# Side-chain swaps in a minibinder against Mtc_0294

The target is the UPF0237 protein Mtc_0294 from Euryarchaeota.

Target sequence: MAKERAVITVTGVDHPGIIAAITKALADQDVNIEDLSQTIVQGLFTMILIADITDHDLSKLQQTMARVGKKQGVQITVQHEDIFKYMHRV

Starting binder sequence: SQEKEELVLSLLQVLEELTQGNFERARDVIIQMIRAGREHIVPLSLLEELLSVVEDMIRVHKAGGPDAKKKLRKLATKAMKLFIQVMKSIAAN

The two are predicted to dock like this:
Amino acid sequence: MAKERAVITVTGVDHPGIIAAITKALADQDVNIEDLSQTIVQGLFTMILIADITDHDLSKLQQTMARVGKKQGVQITVQHEDIFKYMHRV
Amino acid sequence: SQEKEELVLSLLQVLEELTQGNFERARDVIIQMIRAGREHIVPLSLLEELLSVVEDMIRVHKAGGPDAKKKLRKLATKAMKLFIQVMKSIAAN
């Protein structure tokens, strides 16, 4: 089975519980986090993580992350490693 | 710091432009990051490696061919790993 990855980005006003909410949502869907880095600069929370989404539904994950983002007051994007989909339109 | 904020925002812009297929715009953002002279936060070599990956994406995209998708996927994986490395450098400094 070929491994599939997504990059997930999170930005917004920093507050306790952002990382916990995101990591819980990923764990509930059995999505493994391969790497993660975050920083807080002048109250702005930014996180980038790489997730193993092999055998996972990307659209469902995107919907879950959008809901978590709304609840946490942060913007979350989920981008498949095959980021060039738009280039295959015929 | 303002320098770190600018770097974080620029990195996110690079990712956004790549996800939209705007490889040349992503390249231009990386060039601006290099010209900003923030080597004390993010090593120049790391930004140059990211730039090289995006320039390879441009070349592969323009050339096309039967292997273009496979080559672009490998380049995307390399770019994703570099995004994390850049972010870790920003966080550490």

All structures, and all verdicts on whether a swap strengthens, weakens or preserves binding, are computed rather than measured.

Mutant 1. With L11P+M57Q, affinity for the target will probably fall sharply. In the starting binder, Leu11 on helix 1 grazes target Ile48, and Met57 on helix 3 rests against target Phe84. The mutant cannot be placed reliably on the target, so its contacts are unknown. Proline may distort the helix, and glutamine is a more polar partner for an aromatic ring, but the effects cannot be separated. The starting design remains the parent sequence, on which further swaps are made.

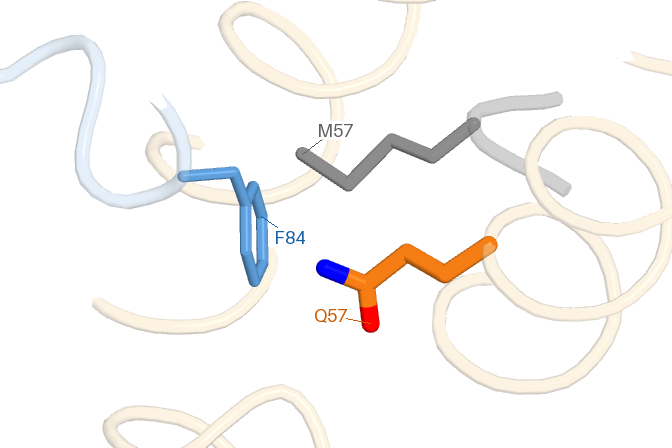
Binder swap M57Q beside target Phe84, with the old side chain in gray, the new one in orange and the target in blue. Throughout, dashed lines are the polar contacts of just the one model drawn; the discussion ignores those that don't recur across predictions.

Mutant 2. As a variant of the parent sequence, K4G+L11R is predicted to be a weaker binder. On helix 1, it removes the Lys4 side chain that lies against target Val41 and puts a charge where Leu11 brushes target Ile48. Again no dependable complex emerges. Glycine's flexibility or arginine's nonpolar surroundings could be responsible, and neither swap is kept.

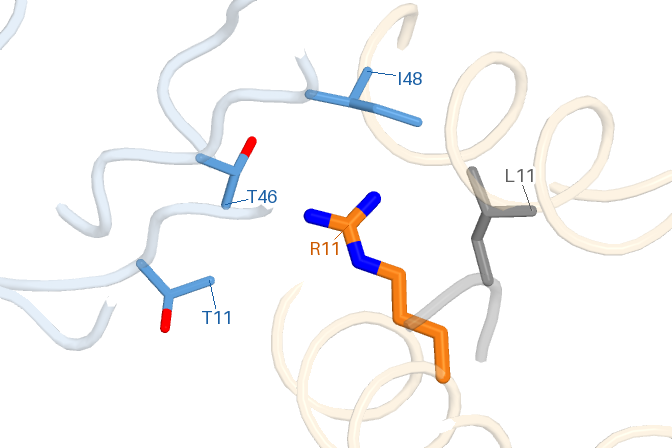
Binder swap L11R with target Thr11, Thr46 and Ile48.

Mutant 3. M87H leaves the modelled hold on the target much tighter. On binder helix 4, Met87 lies across the target's strands at Ser37, Gln38, Thr39, Thr46 and Ile48. Histidine keeps all of these but Thr39, which binder Ala91 picks up, and adds hydrogen bonds to target Ser37 and Thr46. This hydroxyl-rich patch seems to suit a ring that can both pack and hydrogen-bond. M87H enters the parent sequence.

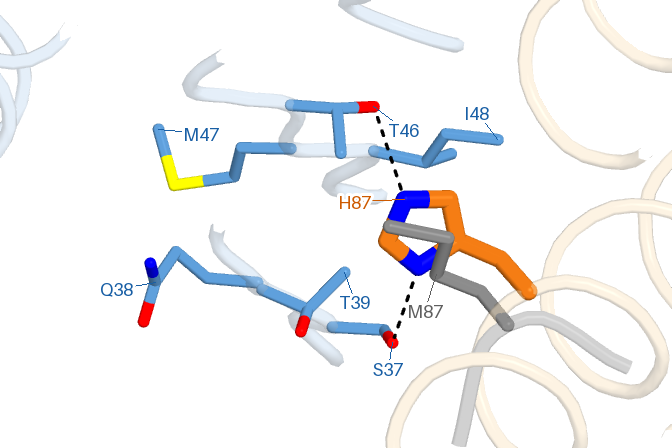
Binder swap M87H with target Ser37, Gln38, Thr39, Thr46 and Ile48.

Mutant 4. With L12M+H87M, the predicted hold loosens greatly. On helix 1, Leu12 touches target Thr9 and Thr11, whereas methionine reaches Thr9, Thr46 and Ile48. Restoring binder Met87 forfeits the hydrogen bonds to target Ser37 and Thr46. Given mutant 3, that reversal probably explains much of the loss, and the parent sequence stands.

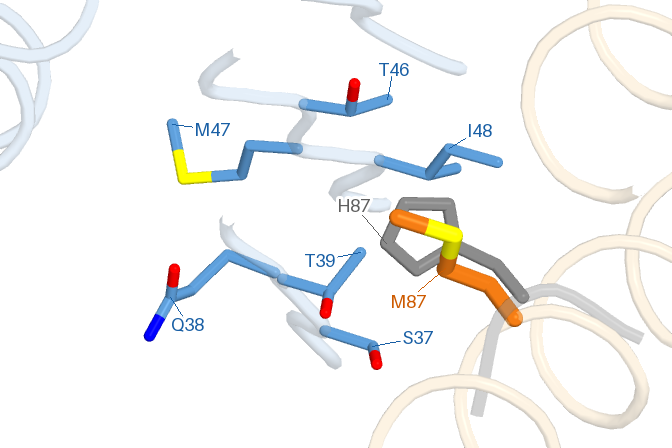
Binder swap H87M with target Ser37, Thr39, Thr46 and Ile48.

Mutant 5. According to the model, E5D likely diminishes binding by a wide margin. Glu5, early in binder helix 1, only skims target Val41, Gln42 and Leu44, while aspartate settles against Val41. Elsewhere, binder Leu12, Leu72 and His87 lose packing against target Thr9, Phe84 and Thr46, respectively. Aspartate is a poorer helix former and may hold its charge too near a nonpolar group, though the local contacts hardly explain so large an effect. The swap is dropped.

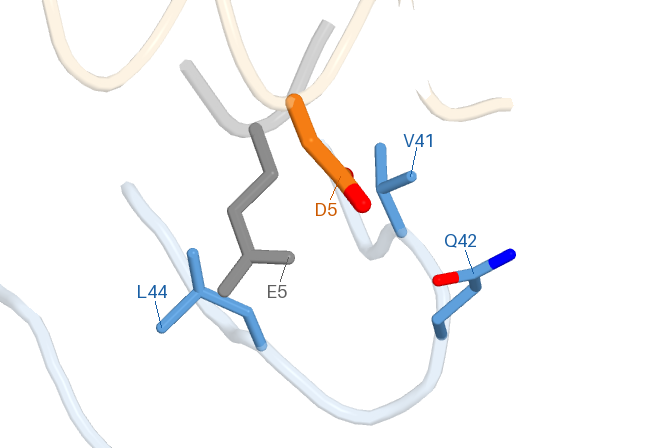
Binder swap E5D with target Val41, Gln42 and Leu44.

Mutant 6. If T19G+H87M is introduced, affinity is expected to decrease steeply. Thr19 on helix 1 leans on target Gln79, which glycine scarcely reaches. Binder Met87 again covers the strands without hydrogen-bonding to target Ser37 or Thr46. The repeated result suggests that packing alone is a poor substitute for these bonds, and the parent sequence is unchanged.

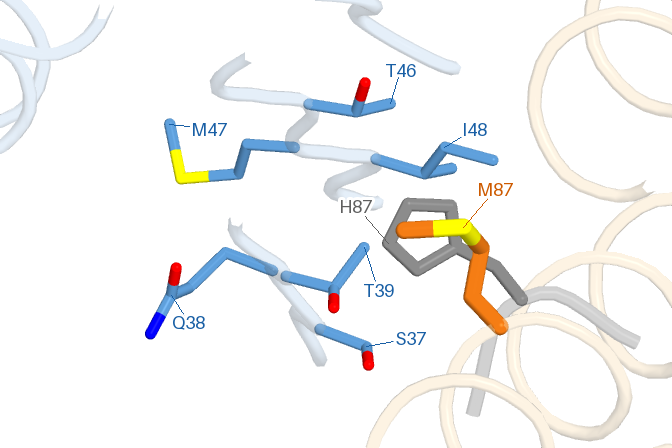
Binder swap H87M among target Ser37, Gln38, Thr39, Thr46 and Ile48.

Mutant 7. The I84R variant is computed to be a far weaker binder than the parent sequence. Ile84 on helix 4 fits against target Asp35, Leu36, Ile48 and Ile50, and arginine retains only Ile50. Binder Thr77 also loses its hydrogen bond to target Glu81, and binder Met80 leaves target Ile50. A long, charged side chain apparently fits badly in this largely nonpolar site and unsettles its neighbors. Isoleucine stays.

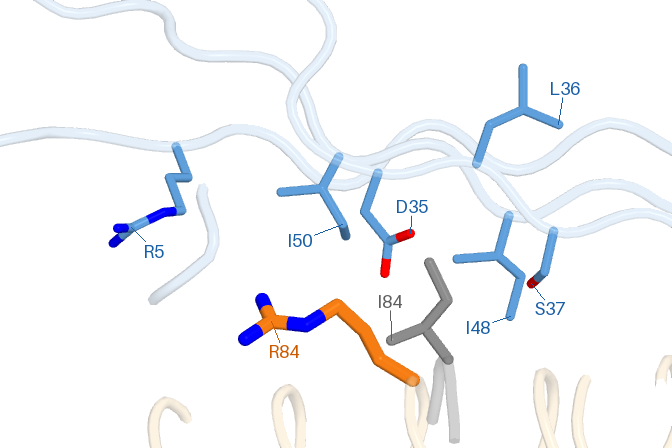
Binder swap I84R with target Asp35, Leu36, Ile48 and Ile50.

Mutant 8. K69R+I84E leaves the predicted hold much looser. On helix 4, Lys69 hydrogen-bonds to target His88, whereas arginine lies against target Lys85. Binder Glu84 gains a hydrogen bond to the backbone of target Leu36, but loses target Ile48 and brings its negative charge close to target Asp35. Repulsion is a plausible cause, although the pairing prevents firm attribution. Both swaps are discarded.

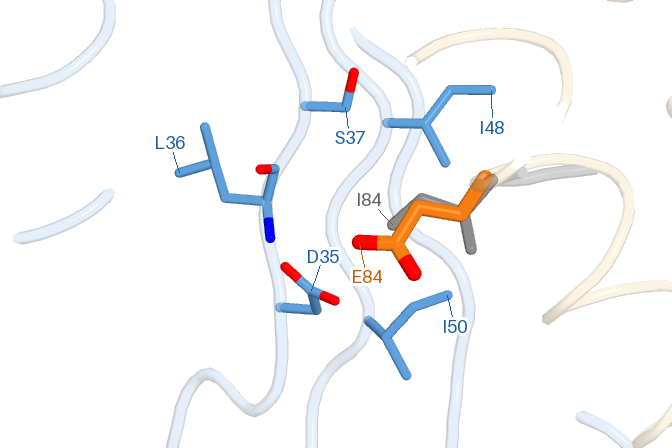
Binder swap I84E with target Asp35, Leu36, Ile48 and Ile50.

Mutant 9. With T19G+K69R, the modelled hold is essentially unchanged. Gly19 gives up most of threonine's contact with target Gln79, but binder Leu15 now meets that residue through packing and a backbone hydrogen bond. Binder Arg69 trades target His88 for the like-charged Lys85. Tolerance of this pair points to H87M and I84E as the main liabilities in mutants 6 and 8. The parent sequence is retained.

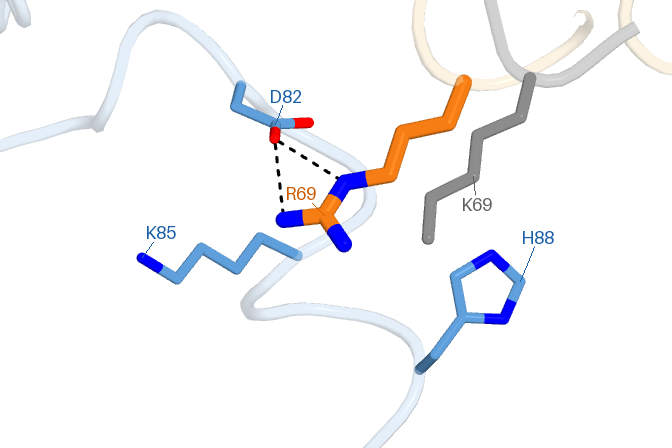
Binder swap K69R with target Asp82, Lys85 and His88.

Mutant 10. The model indicates that E5L+I84V likely enhances binding. Leu5 makes nonpolar contact with target Val41, which glutamate only skimmed. The smaller Val84 keeps target Asp35 and Ile50 while releasing Leu36 and Ile48, and binder Leu15 and Met80 gain target Val7 and Ala6, respectively. A better match at position 5 or a snugger seat for helix 4 could account for the gain. Both swaps join the parent sequence.

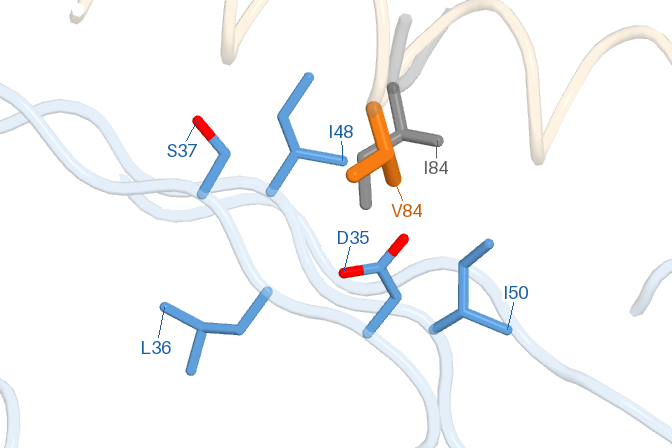
Binder swap I84V with target Asp35, Leu36, Ile48 and Ile50.

Mutant 11. After M57I+T77N, predicted affinity stays about where it was. Binder Met57 has no consistent partner in the parent sequence, while isoleucine reaches target Phe84. On helix 4, Asn77 preserves threonine's hydrogen bond to target Glu81 and adds packing there. Binder Met80 loses target Ile50, perhaps offsetting these gains. Neither swap is carried forward.

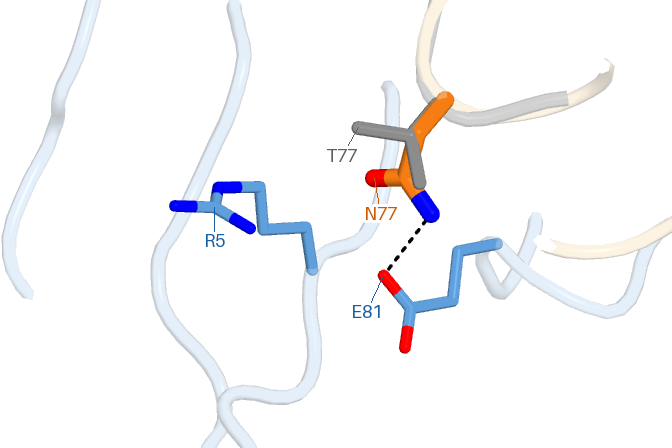
Binder swap T77N with target Arg5 and Glu81.

Mutant 12. As a variant of the parent sequence, L12F+L15R is predicted to bind about equally well. Leu12 touches target Thr9, whereas the larger phenylalanine spans Thr11, Thr46 and Ile48. One turn along helix 1, Arg15 keeps leucine's contact with target Val7 and adds a hydrogen bond to target Gln79. Binder Met80, Val84 and His87 each lose some packing, so gains on helix 1 may come at the expense of helix 4. The pair is not adopted.

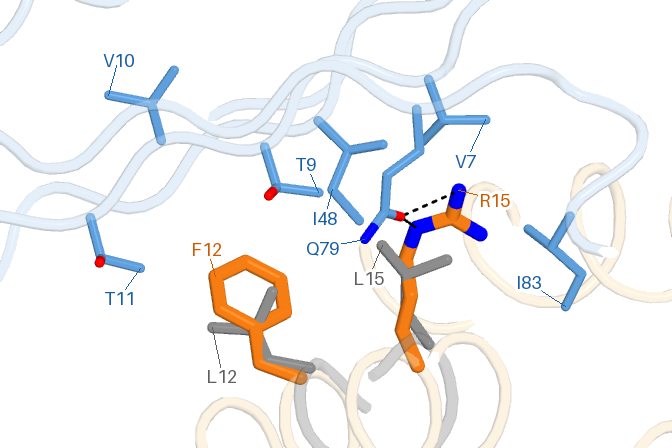
Binder swaps L12F+L15R with target Val7, Thr9, Thr11, Ile48 and Gln79.

Mutant 13. L15Q+F23V leaves the computed hold looser. Gln15 hydrogen-bonds to target Gln79 but, unlike leucine or arginine, does not rest on target Val7. On helix 2, Phe23 grazes target Tyr86, while valine meets target Met87. Packing is also lost at binder Lys4, Met80 and His87. Reduced nonpolar bulk at either swapped position may be the cause, and both swaps are set aside.

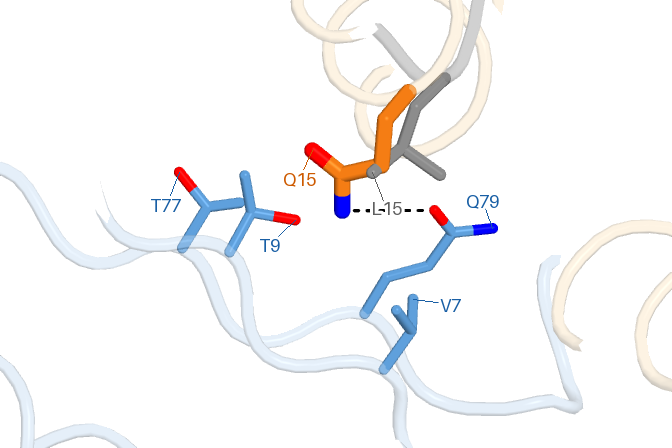
Binder swap L15Q with target Val7, Thr9 and Gln79.

Mutant 14. With K69Y+R73Y, the hold on the target is expected to loosen. Binder Lys69, now against target Met87, becomes a tyrosine that hydrogen-bonds to target Asp82 and touches Phe84, Lys85 and His88. Also on helix 4, Arg73 forms a salt bridge with target Glu81 and a hydrogen bond to the backbone of target Lys3. Tyr73 replaces these with a hydrogen bond to Glu81 and packing on Glu81 and Asp82. This acidic target loop may favor positive charge over added contact, and the parent sequence stands.

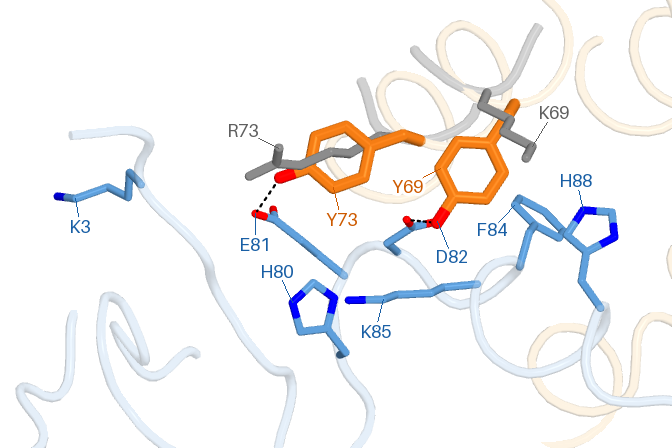
Binder swaps K69Y+R73Y with target Lys3, Glu81, Asp82, Phe84, Lys85 and His88.

Mutant 15. From what the model says, K69R+T77V likely strengthens binding. Position 69 leaves target Met87, and its arginine forms a salt bridge with target Asp82 while lying along Lys85. Val77 exchanges threonine's hydrogen bond to target Glu81 for packing against target Arg5 and Glu81, and binder Thr19 gains a hydrogen bond to target Gln79. Arg69 made no such bridge in mutants 8 and 9, so any benefit from it probably depends on context. The swaps enter the parent sequence together.

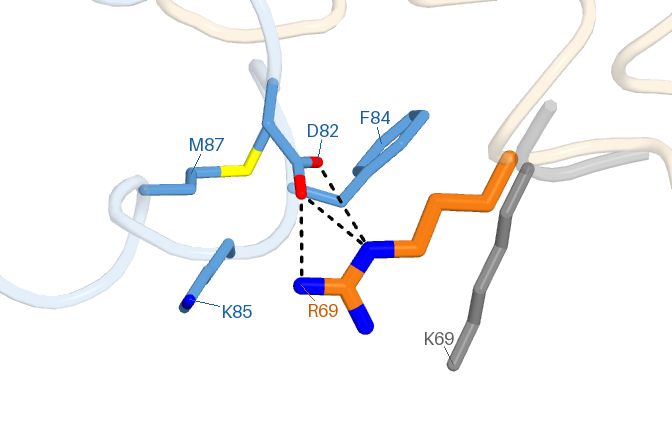
Binder swap K69R with target Asp82, Phe84, Lys85 and Met87.

Mutant 16. In the case of L15I+H61K, affinity is predicted to stay put. Leu15 covers target Val7 and Thr9, and isoleucine keeps only Thr9. On helix 3, Lys61 rests on target Phe84 as histidine did. Binder Leu11 and Phe83 gain contact with target Ile48, which may balance packing lost at binder positions 12, 15 and 87. Neither swap is kept.

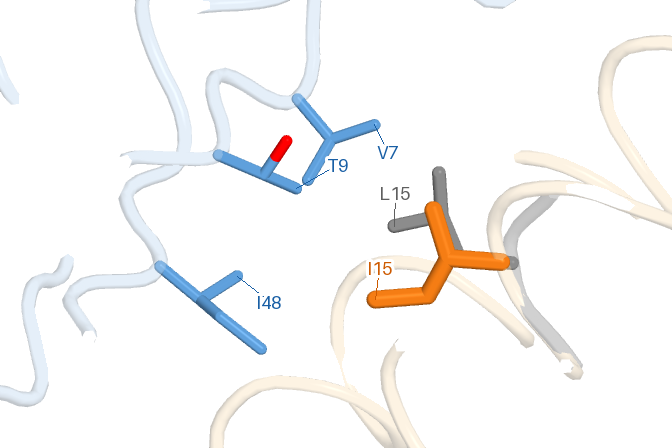
Binder swap L15I with target Val7, Thr9 and Ile48.

Mutant 17. The L5V+V84R variant is modelled as a much weaker binder. Val5 keeps target Val41 but loses leucine's contact with target Gln42. Arg84 touches target Asp35 and Ile50, as valine did, and adds a salt bridge to Asp35. Meanwhile, binder Thr19 loses its hydrogen bond to target Gln79, and the bridge to target Asp82 passes from binder Arg69 to Arg73. As in mutant 7, arginine may be too bulky here, even with a charge partner. The pair is rejected.

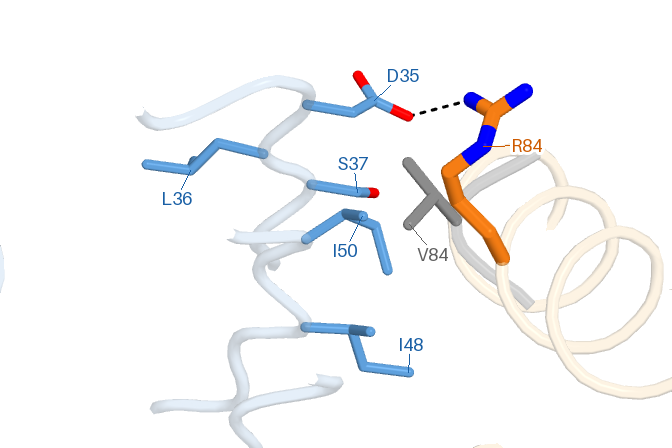
Binder swap V84R with target Asp35, Ile48 and Ile50.

Mutant 18. L15V+T19I leaves the predicted hold much as it was. The shorter Val15 loses target Val7 and only brushes Thr9, while Ile19 rests on target Gln79 without threonine's hydrogen bond. Binder Leu11, Phe83 and Val84 close in on target Ile48, possibly compensating. The parent sequence is unchanged.

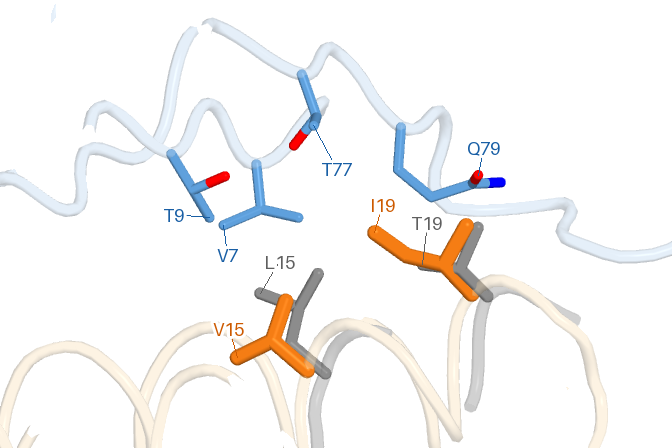
Binder swaps L15V+T19I with target Val7, Thr9 and Gln79.

Mutant 19. With L5F+V84R, the computed hold loosens markedly. Phe5 keeps leucine's contacts with target Val41 and Gln42 and adds Leu44. Arg84 again preserves valine's partners and pairs with target Asp35, but binder Arg69 loses its bridge to target Asp82 and binder Leu15 leaves target Thr9. Since the loss is large with either a smaller or a larger residue at position 5, Arg84 is the likelier cause. Neither swap is kept.

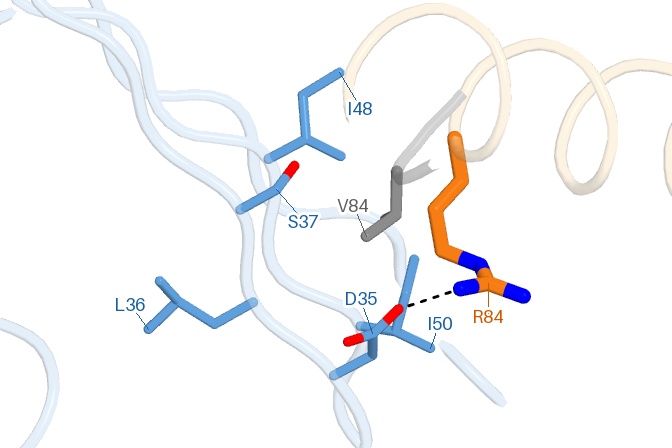
Binder swap V84R with target Asp35, Leu36, Ser37, Ile48 and Ile50.

The best design overall is mutant 15, which carries E5L+K69R+T77V+I84V+M87H and is predicted to bind far better than the start, with a confidently modelled interface.

Final binder sequence: SQEKLELVLSLLQVLEELTQGNFERARDVIIQMIRAGREHIVPLSLLEELLSVVEDMIRVHKAGGPDARKKLRKLAVKAMKLFVQVHKSIAAN

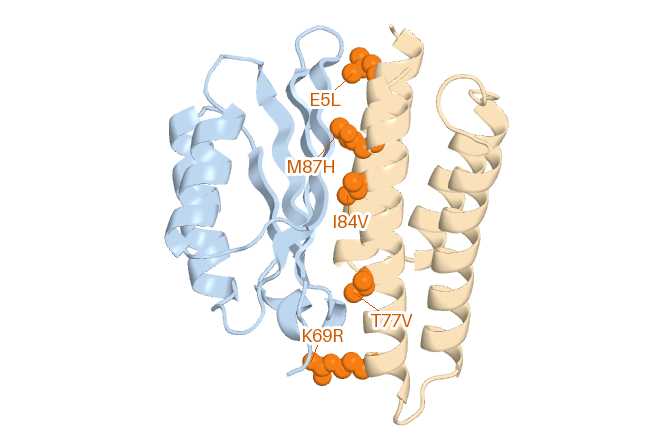
The whole final complex, with the target in pale blue, the binder in pale orange and the side chains that differ from the start as orange spheres.

Against this target, the predictions favor a binder anchored by helix 4. The clearest preference is for histidine at position 87, hydrogen-bonded to target Ser37 and Thr46. Position 84 calls for a compact nonpolar residue, valine or isoleucine, against target Ile50. Positive side chains at 69 and 73 appear to suit target Glu81 and Asp82, with valine at 77 alongside. Binder Met80, against target Val7 and Ile50, and binder Lys88, paired with target Asp35, also form part of the interface, though neither was varied.

On helix 1, the favored design sets leucine at position 5 against target Val41, a choice tested only together with Val84. Binder positions 12, 15 and 19 accept a range of side chains in the pairs tried, as do 57 and 61 on helix 3. The predictions argue against methionine at 87, either charge at 84 and aspartate at 5. On the less direct evidence of paired swaps, they also disfavor proline or arginine at 11, glutamine at 15 with valine at 23, and tyrosines in place of the positive charges at 69 and 73.